Scientist: Our target is a cupin domain-containing protein from Arthrobacter, and the site is a patch of strands and adjoining loops. The binder is a nanobody of 115 residues.

Target sequence: MTYQTMSFDSLRPASGAAVFHGSEHGAHASFFVNSRGAERHRHPYEEIFVLLDGEIDFIIDGESGHAASETVIVIPAHTWHEFTATSADGVKMVNIHPVAQMQTEWAR

Starting nanobody: QVQLVESGGGLVQAGGSLRLSCAASGFTGSILLMAWYRQAPGKEREWVAAIAVGTGRTKYADSVKGRFTISRDNAKNTVYLQMNSLKPEDTAVYYCYVYAGDDYWGQGTQVTVSA

The two are predicted to dock like this:
């Protein structure tokens, strides 16, 4: 197969995400329509956030920060991070895990 | 048995002040966001203010900036809304909102501002 597409119009409001599995393409991508955030976690690989609409506050490697739409955030491998959407309708964003299978360690 | 309990609503004259409280209990996971929303008669529920629990950063709707202050008691999982210089258009039911993996809403507390 030379390419794949998935229409985000097929997303149900309750799902909040559409996911391209990276098993065929070497990357796992998650599209969030109105995320409110994620608890503190880390991955054994680099993660990339692409903010499409809204804004987030984050703590990455213990350092607090803020990003608005049209921002790319690169989180190094093995780095604890969390984020919270403070905009009224949450944040629209894409999270890229450049691996075929996601691996997540929660701080709990 | 997650509970969000609002208090502090009431009747006040324009120019007055009120302080709303929302006590959050029964959460097993991390609380990420605490916020206040309001709904006036005949209107959609609207966001008023939010506080990011991890960073402490606050954000306000333009209509309340400079008049309302959101704050949080870290030890008690309680969020407050200090409302100063109240106007009749602030009349609404005010709802506590918590995000902790899921959305949680309080029952609401009535604020009425008379001219």
């Amino acid at each position: 197969m030379t390419y794949q597409t998935m229409s985000f119009d097929s997303l149900r409001p309750a799902s909040g995400a559409a996911v391209f599995h990276g098993s065929e393409h070497g990357a796992h991508a998650s599209f969030f329509v109105n995320s409110r955030g994620a608890e503190r976690h880390r991955h054994p690989y680099e993660e990339i956030f692409v903010l499409l609409d809204g804004e987030i506050d984050f703590i990455i490697d213990g350092e607090s920060g803020h990003a608005a739409s049209e921002t790319v955030i690169v989180i190094p491998a093995h780095t604890w991070h969390e984020f919270t959407a403070t905009s009224a309708d949450g944040v629209k964003m894409v999270n890229i895990h450049p691996v075929a299978q996601m691996q997540t360690e929660w701080a709990r | 048995q997650v509970q969000l309990v609002e208090s502090g609503g009431g009747l006040v004259q324009a120019g007055g002040s009120l302080r709303l409280s929302c006590a959050a209990s029964g959460f097993t996971g991390s609380i990420l966001l605490m916020a206040w929303y309001r709904q006036a008669p005949g209107k959609e529920r609207e966001w008023v203010a939010a506080i990011a629990v991890g960073t402490g950063r606050t954000k306000y709707a333009d209509s309340v900036k400079g008049r309302f202050t959101i704050s949080r008691d870290n030890a008690k999982n309680t969020v407050y809304l200090q409302m100063n210089s109240l106007k009749p258009e602030d009349t609404a039911v005010y709802y506590c909102y918590v995000y902790a993996g899921d959305d949680y809403w309080g029952q609401g507390t009535q604020v009425t501002v008379s001219a």

How do they meet?

Colleague: These structures and binding effects are all model predictions, so experiments might disagree. Numbering runs sequentially along each chain, without an antibody scheme. The nanobody's CDR1 lies against target G37 to E39, T84 and T86. CDR2 covers the strands around the target's acidic E55 and D57, while CDR3 and framework tyrosines meet target R36.

Scientist: Take that as the baseline. Is a candidate with S to M at position 30 better, worse or the same?

Colleague: Far worse, by prediction. Binder S30 rests against target E39 and hydrogen-bonds to it through the backbone. Methionine may be too long here, but it yields no reliable pose to inspect.

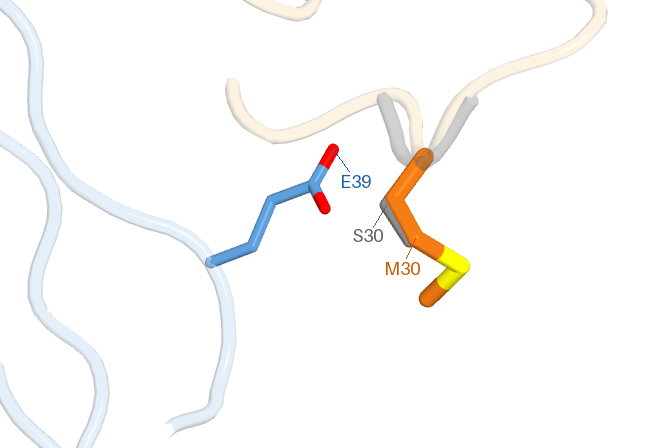
S to M at position 30 beside target E39, with the old side chain gray, the new one orange and target residues blue. The close-ups each come from a single predicted structure, whose polar contacts are dashed; the text goes by what most predictions agree on, which may be fewer bonds.

Scientist: What is your verdict on T to R at position 55?

Colleague: Unfavourable; predicted binding drops sharply. In CDR2, T55 hydrogen-bonds to target D57 and touches I59. Arginine might seem suited to an aspartate, yet the binding mode becomes uncertain, perhaps because it cannot reproduce threonine's close fit.

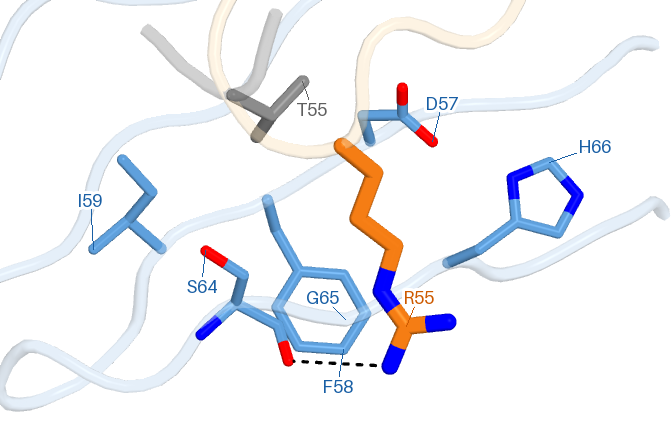
T to R at position 55, with target D57, I59 and H66.

Scientist: Would L to F at position 33 hold the target more firmly?

Colleague: No, much less firmly in the model. Binder L33 lies against target T84 and T86. Phenylalanine gives no convincing complex, suggesting its rigid ring fits poorly there.

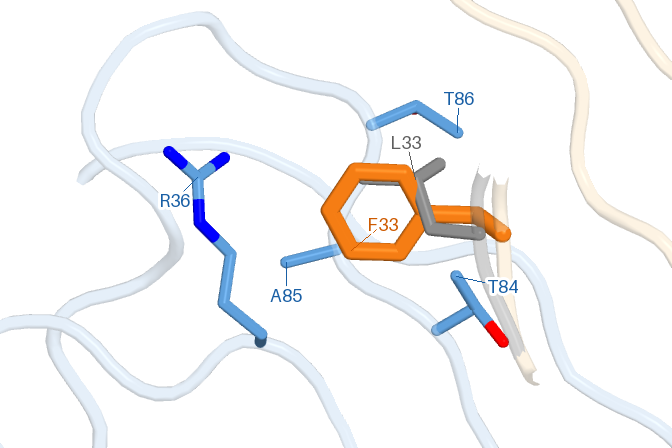
L to F at position 33, with target R36, T84 and T86.

Scientist: Does R to T at position 57 help or hurt?

Colleague: It hurts predicted binding badly. Binder R57 forms a salt bridge with target D57 and leans on H66. Short, neutral threonine cannot replace that bridge, which may be why the nanobody's placement becomes doubtful.

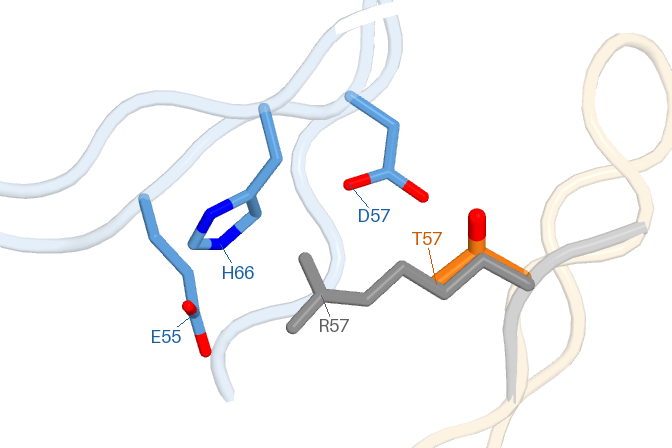
R to T at position 57, with target E55, D57 and H66.

Scientist: Briefly, how does Y to R at position 97 change binding?

Colleague: It severely erodes modelled binding, leaving no dependable pose. In CDR3, Y97 hydrogen-bonds to target R36, and arginine would probably turn that pairing into repulsion between positive charges.

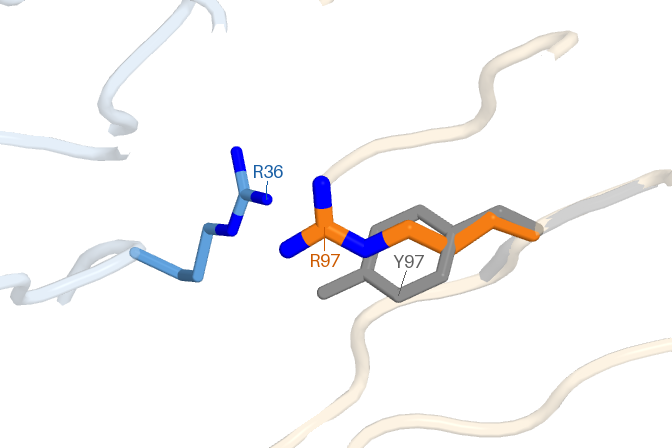
Y to R at position 97, with target R36.

Scientist: How does G to R at position 54 compare with the baseline?

Colleague: It is predicted to bind better. Binder G54 only grazes target I59 and E82, whereas arginine lies against E82 and forms a salt bridge, plausibly exploiting an unused charge. Binder Y97 also settles against target R36. This candidate becomes the baseline.

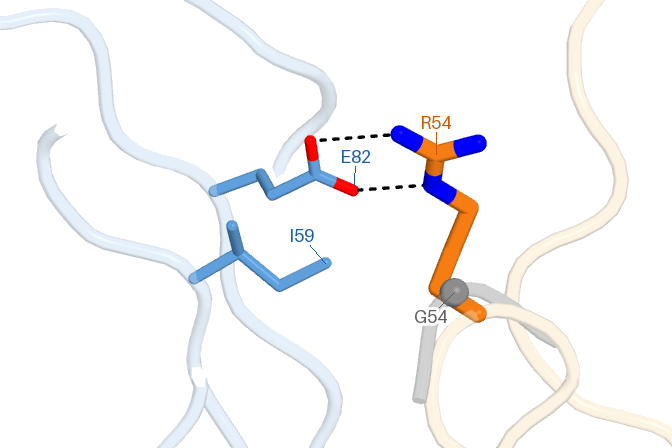
G to R at position 54, with target I59 and E82.

Scientist: Your verdict on T to N at position 55 with R to F at position 57?

Colleague: Strongly unfavourable for computed binding, with no clear docking arrangement. Both original residues engage target D57, so the pair probably disturbs a hydrogen bond and a salt bridge together. Their separate effects are unknown.

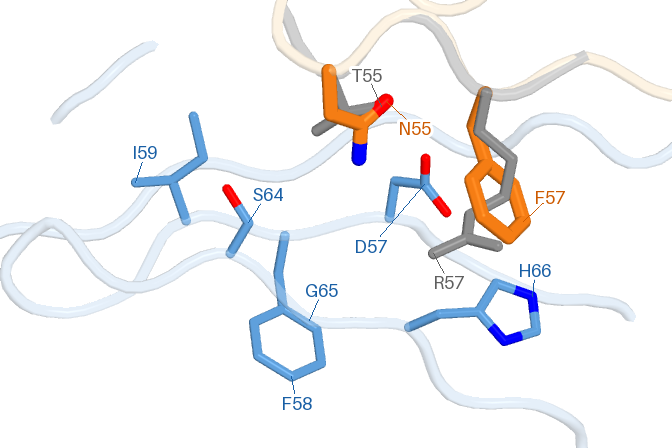
T to N at position 55 and R to F at position 57, with target D57, I59 and H66.

Scientist: Would R to H at position 54 plus Y to R at position 97 tighten the hold?

Colleague: No, the expected hold is far weaker and the pose unreliable. Shorter, mostly neutral histidine probably forfeits the bridge to target E82, and the substitution at 97, facing target R36, is already damaging alone.

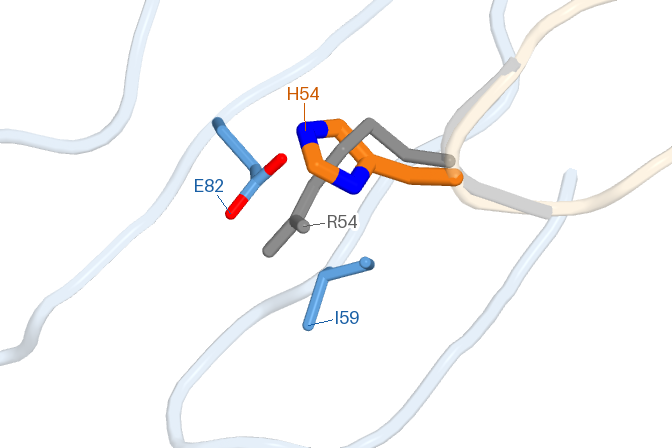
R to H at position 54, with target I59 and E82.

Scientist: Does G to F at position 29 with S to V at position 30 help or hurt?

Colleague: It helps predicted binding. Binder G29 has no consistent contact, but phenylalanine rests on target E39. Binder V30 still touches E39 and restores the backbone hydrogen bond, which S30 lacks in the current baseline. Added surface or a steadier CDR1 could explain the gain, so neither substitution takes sole credit. Both carry forward.

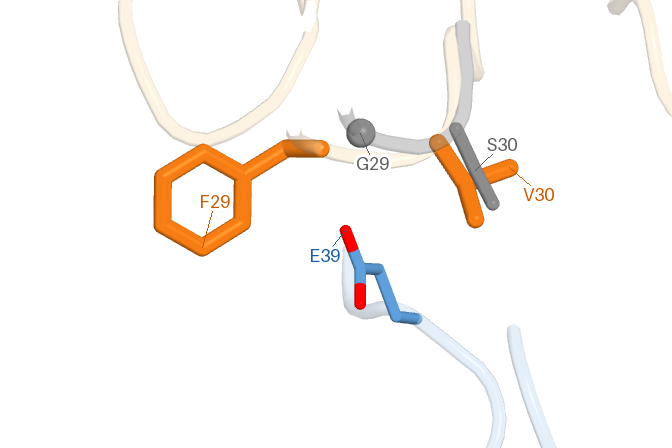
G to F at position 29 and S to V at position 30, with target E39.

Scientist: What do L to T at position 32 and T to I at position 55 do together?

Colleague: They greatly erode modelled binding, and no trustworthy pose emerges. Binder L32 covers target G37 and A38, and threonine offers less nonpolar surface. Isoleucine lacks the hydroxyl that binder T55 can offer target D57. Either could matter.

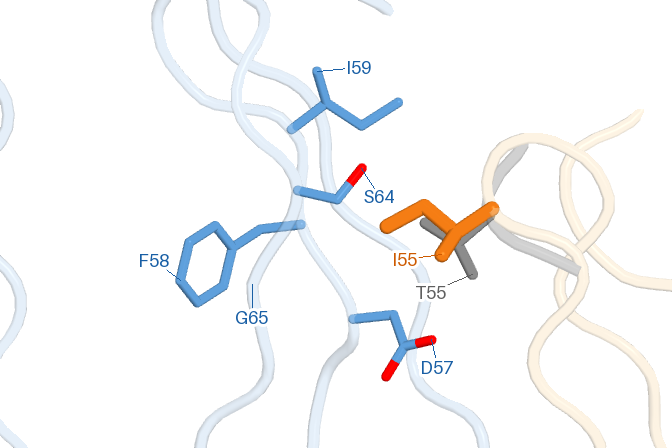
T to I at position 55, with target D57 and I59.

Scientist: Is L to I at position 33 better, worse or the same?

Colleague: Better, by prediction, so it joins the baseline. Isoleucine keeps leucine's contact with target T84 and adds R36, perhaps because branching nearer the backbone suits this spot. Elsewhere, binder R57 gains contact with target T86, while target R36 loses its hydrogen bond with binder Y37 and its packing against binder Y97.

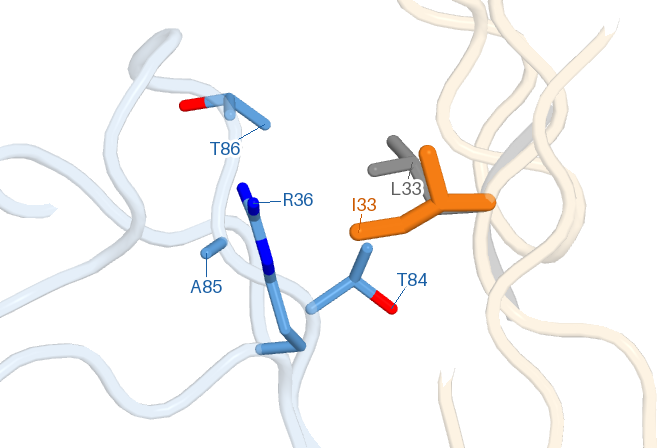
L to I at position 33, with target R36, T84 and T86.

Scientist: How would you judge F to I at position 29?

Colleague: Unfavourable; computed binding falls steeply. In the baseline, binder F29 lies against target E39 and R108. Isoleucine leaves the complex poorly defined, suggesting the flat ring supplies something that hydrophobicity alone does not.

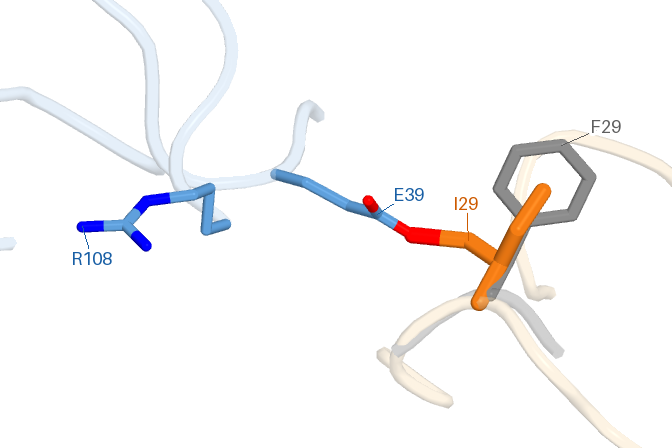
F to I at position 29, with target E39 and R108.

Scientist: Would F to D at position 29 grip more firmly?

Colleague: No, far less firmly in the model. Aspartate keeps no steady contact in place of the ring's, possibly because target E39 repels it. The nanobody shifts, its V30 loses the backbone hydrogen bond to E39, and its T55 leaves target I59.

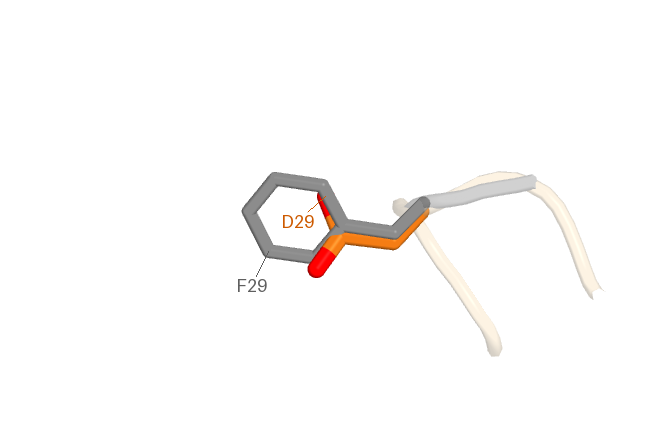
F to D at position 29, with no target residue close enough to draw.

Scientist: Does T to S at position 55 with Y to W at position 99 help or hurt?

Colleague: It hurts predicted binding greatly and leaves the pose in doubt. Serine keeps a hydroxyl for target D57 but lacks the methyl that may touch I59. Tryptophan could crowd target R36, where binder Y99 rests. The effects cannot be separated.

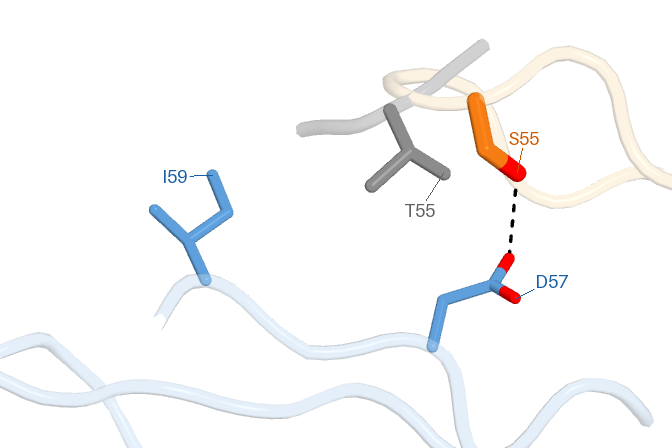
T to S at position 55, with target D57 and I59.

Scientist: How does K to Q at position 59 change binding?

Colleague: It erodes expected binding heavily. Binder K59 forms a salt bridge with target E55. Glutamine instead touches target T86 and hydrogen-bonds to its backbone, while binder Y99 picks up target G37. Those additions apparently cannot replace the charge pair.

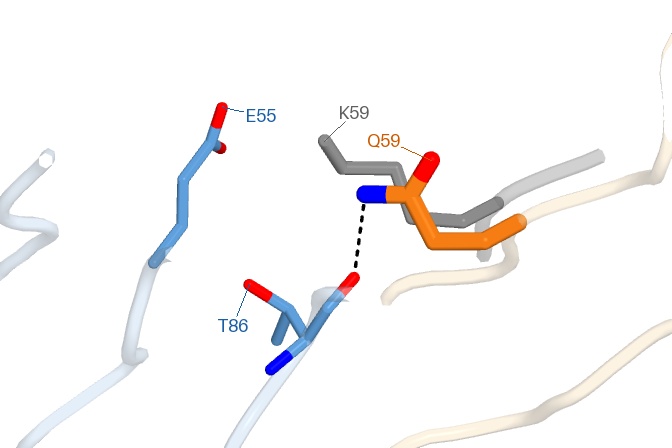
K to Q at position 59, with target E55 and T86.

Scientist: Is F to R at position 29 with V to K at position 30 better or worse than the baseline?

Colleague: Far worse, as modelled. Binder R29 forms a salt bridge with target E39, and binder K30 touches E39 and hydrogen-bonds to the backbone of target R108. These look attractive and don't readily explain the result, though the ring's packing and the backbone bond to E39 are gone.

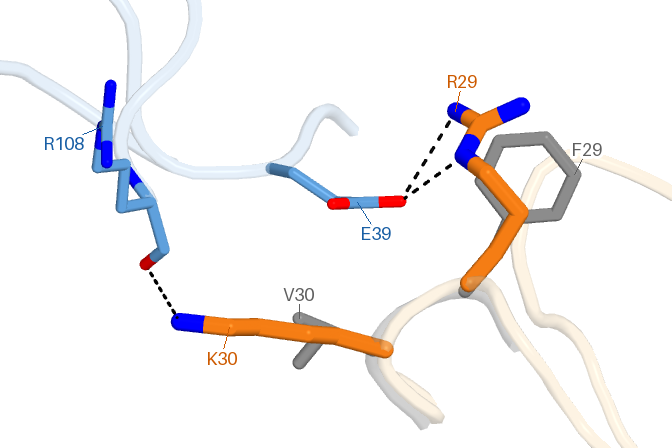
F to R at position 29 and V to K at position 30, with target E39 and R108.

Scientist: What is the verdict on L to I at position 32 with A to L at position 52?

Colleague: Very unfavourable for predicted binding, with no credible placement. The binder's small A52 sits against target T84, where leucine may not fit. Reshaping binder L32 could also disturb its contact with target G37 and A38.

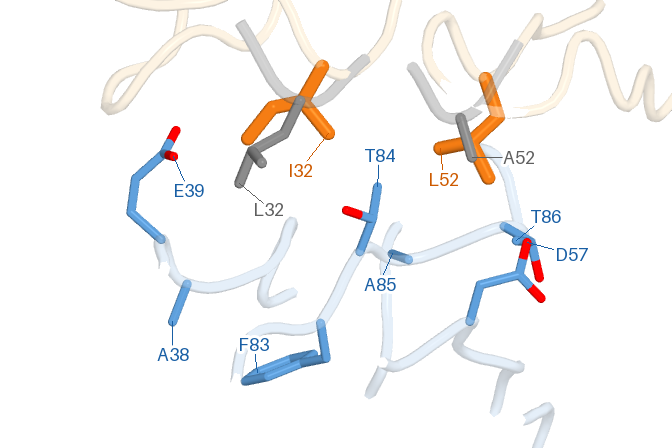
L to I at position 32 and A to L at position 52, with target A38, D57 and T84.

Scientist: Would R to Y at position 54 with D to L at position 102 give a firmer hold?

Colleague: No, the computed hold is much weaker and the geometry uncertain. Binder R54 sits near the target's like-charged R40, but tyrosine also removes the salt bridge to target E82, which may matter more. Binder D102 has no stable target contact, so contacts cannot explain its share.

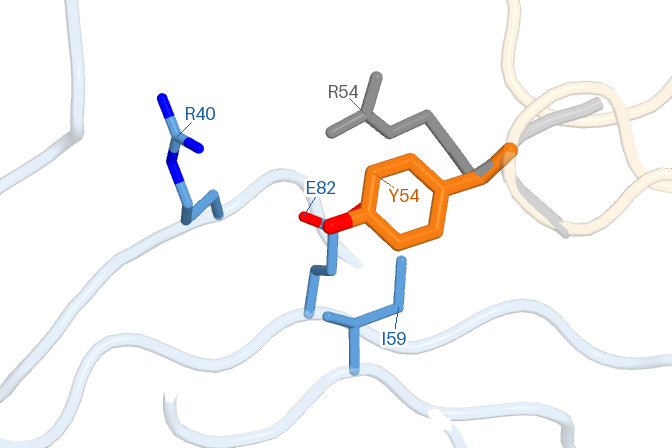
R to Y at position 54, with target R40, I59 and E82.

Scientist: Which candidate is best overall?

Colleague: The one combining G to F at position 29, S to V at position 30, L to I at position 33 and G to R at position 54. It is predicted to bind far better than the start, with moderate confidence in its interface.

Final nanobody: QVQLVESGGGLVQAGGSLRLSCAASGFTFVILIMAWYRQAPGKEREWVAAIAVRTGRTKYADSVKGRFTISRDNAKNTVYLQMNSLKPEDTAVYYCYVYAGDDYWGQGTQVTVSA

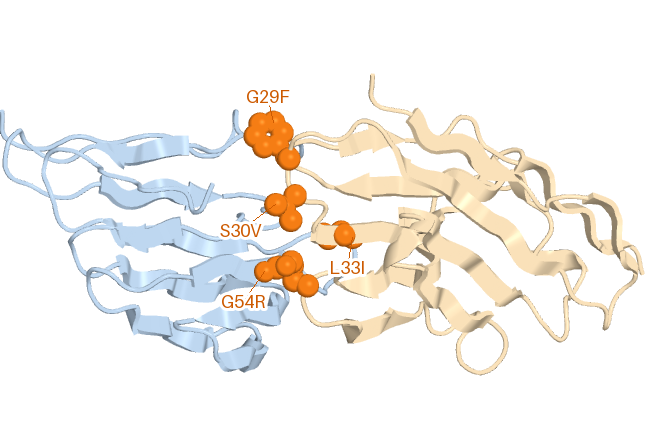
The final complex, with the target pale blue, the binder pale orange and side chains that differ from the start as orange spheres.

Scientist: So what does this target want from a binder?

Colleague: The predictions favour positive CDR2 side chains facing its acidic strands: binder R54, R57 and K59 pair with target E82, D57 and E55 respectively. Among them, compact binder residues seem to fit, with T55 hydrogen-bonding to target D57 and A52 against target T84.

In CDR1 they favour aromatic F29 against target E39 and R108, accompanied by V30 and its backbone hydrogen bond. Aliphatic binder residues complete that surface, L32 over target G37 and A38, and I33 against target R36 and T84. Binder Y97 and Y99 also meet target R36, while framework Y37 and W47 meet target A88.

They argue against giving up the CDR2 salt bridges, adding bulk at binder positions 30, 33 or 55, putting positive charge at 97, or replacing the ring at 29, even when a substitution brings new polar contacts.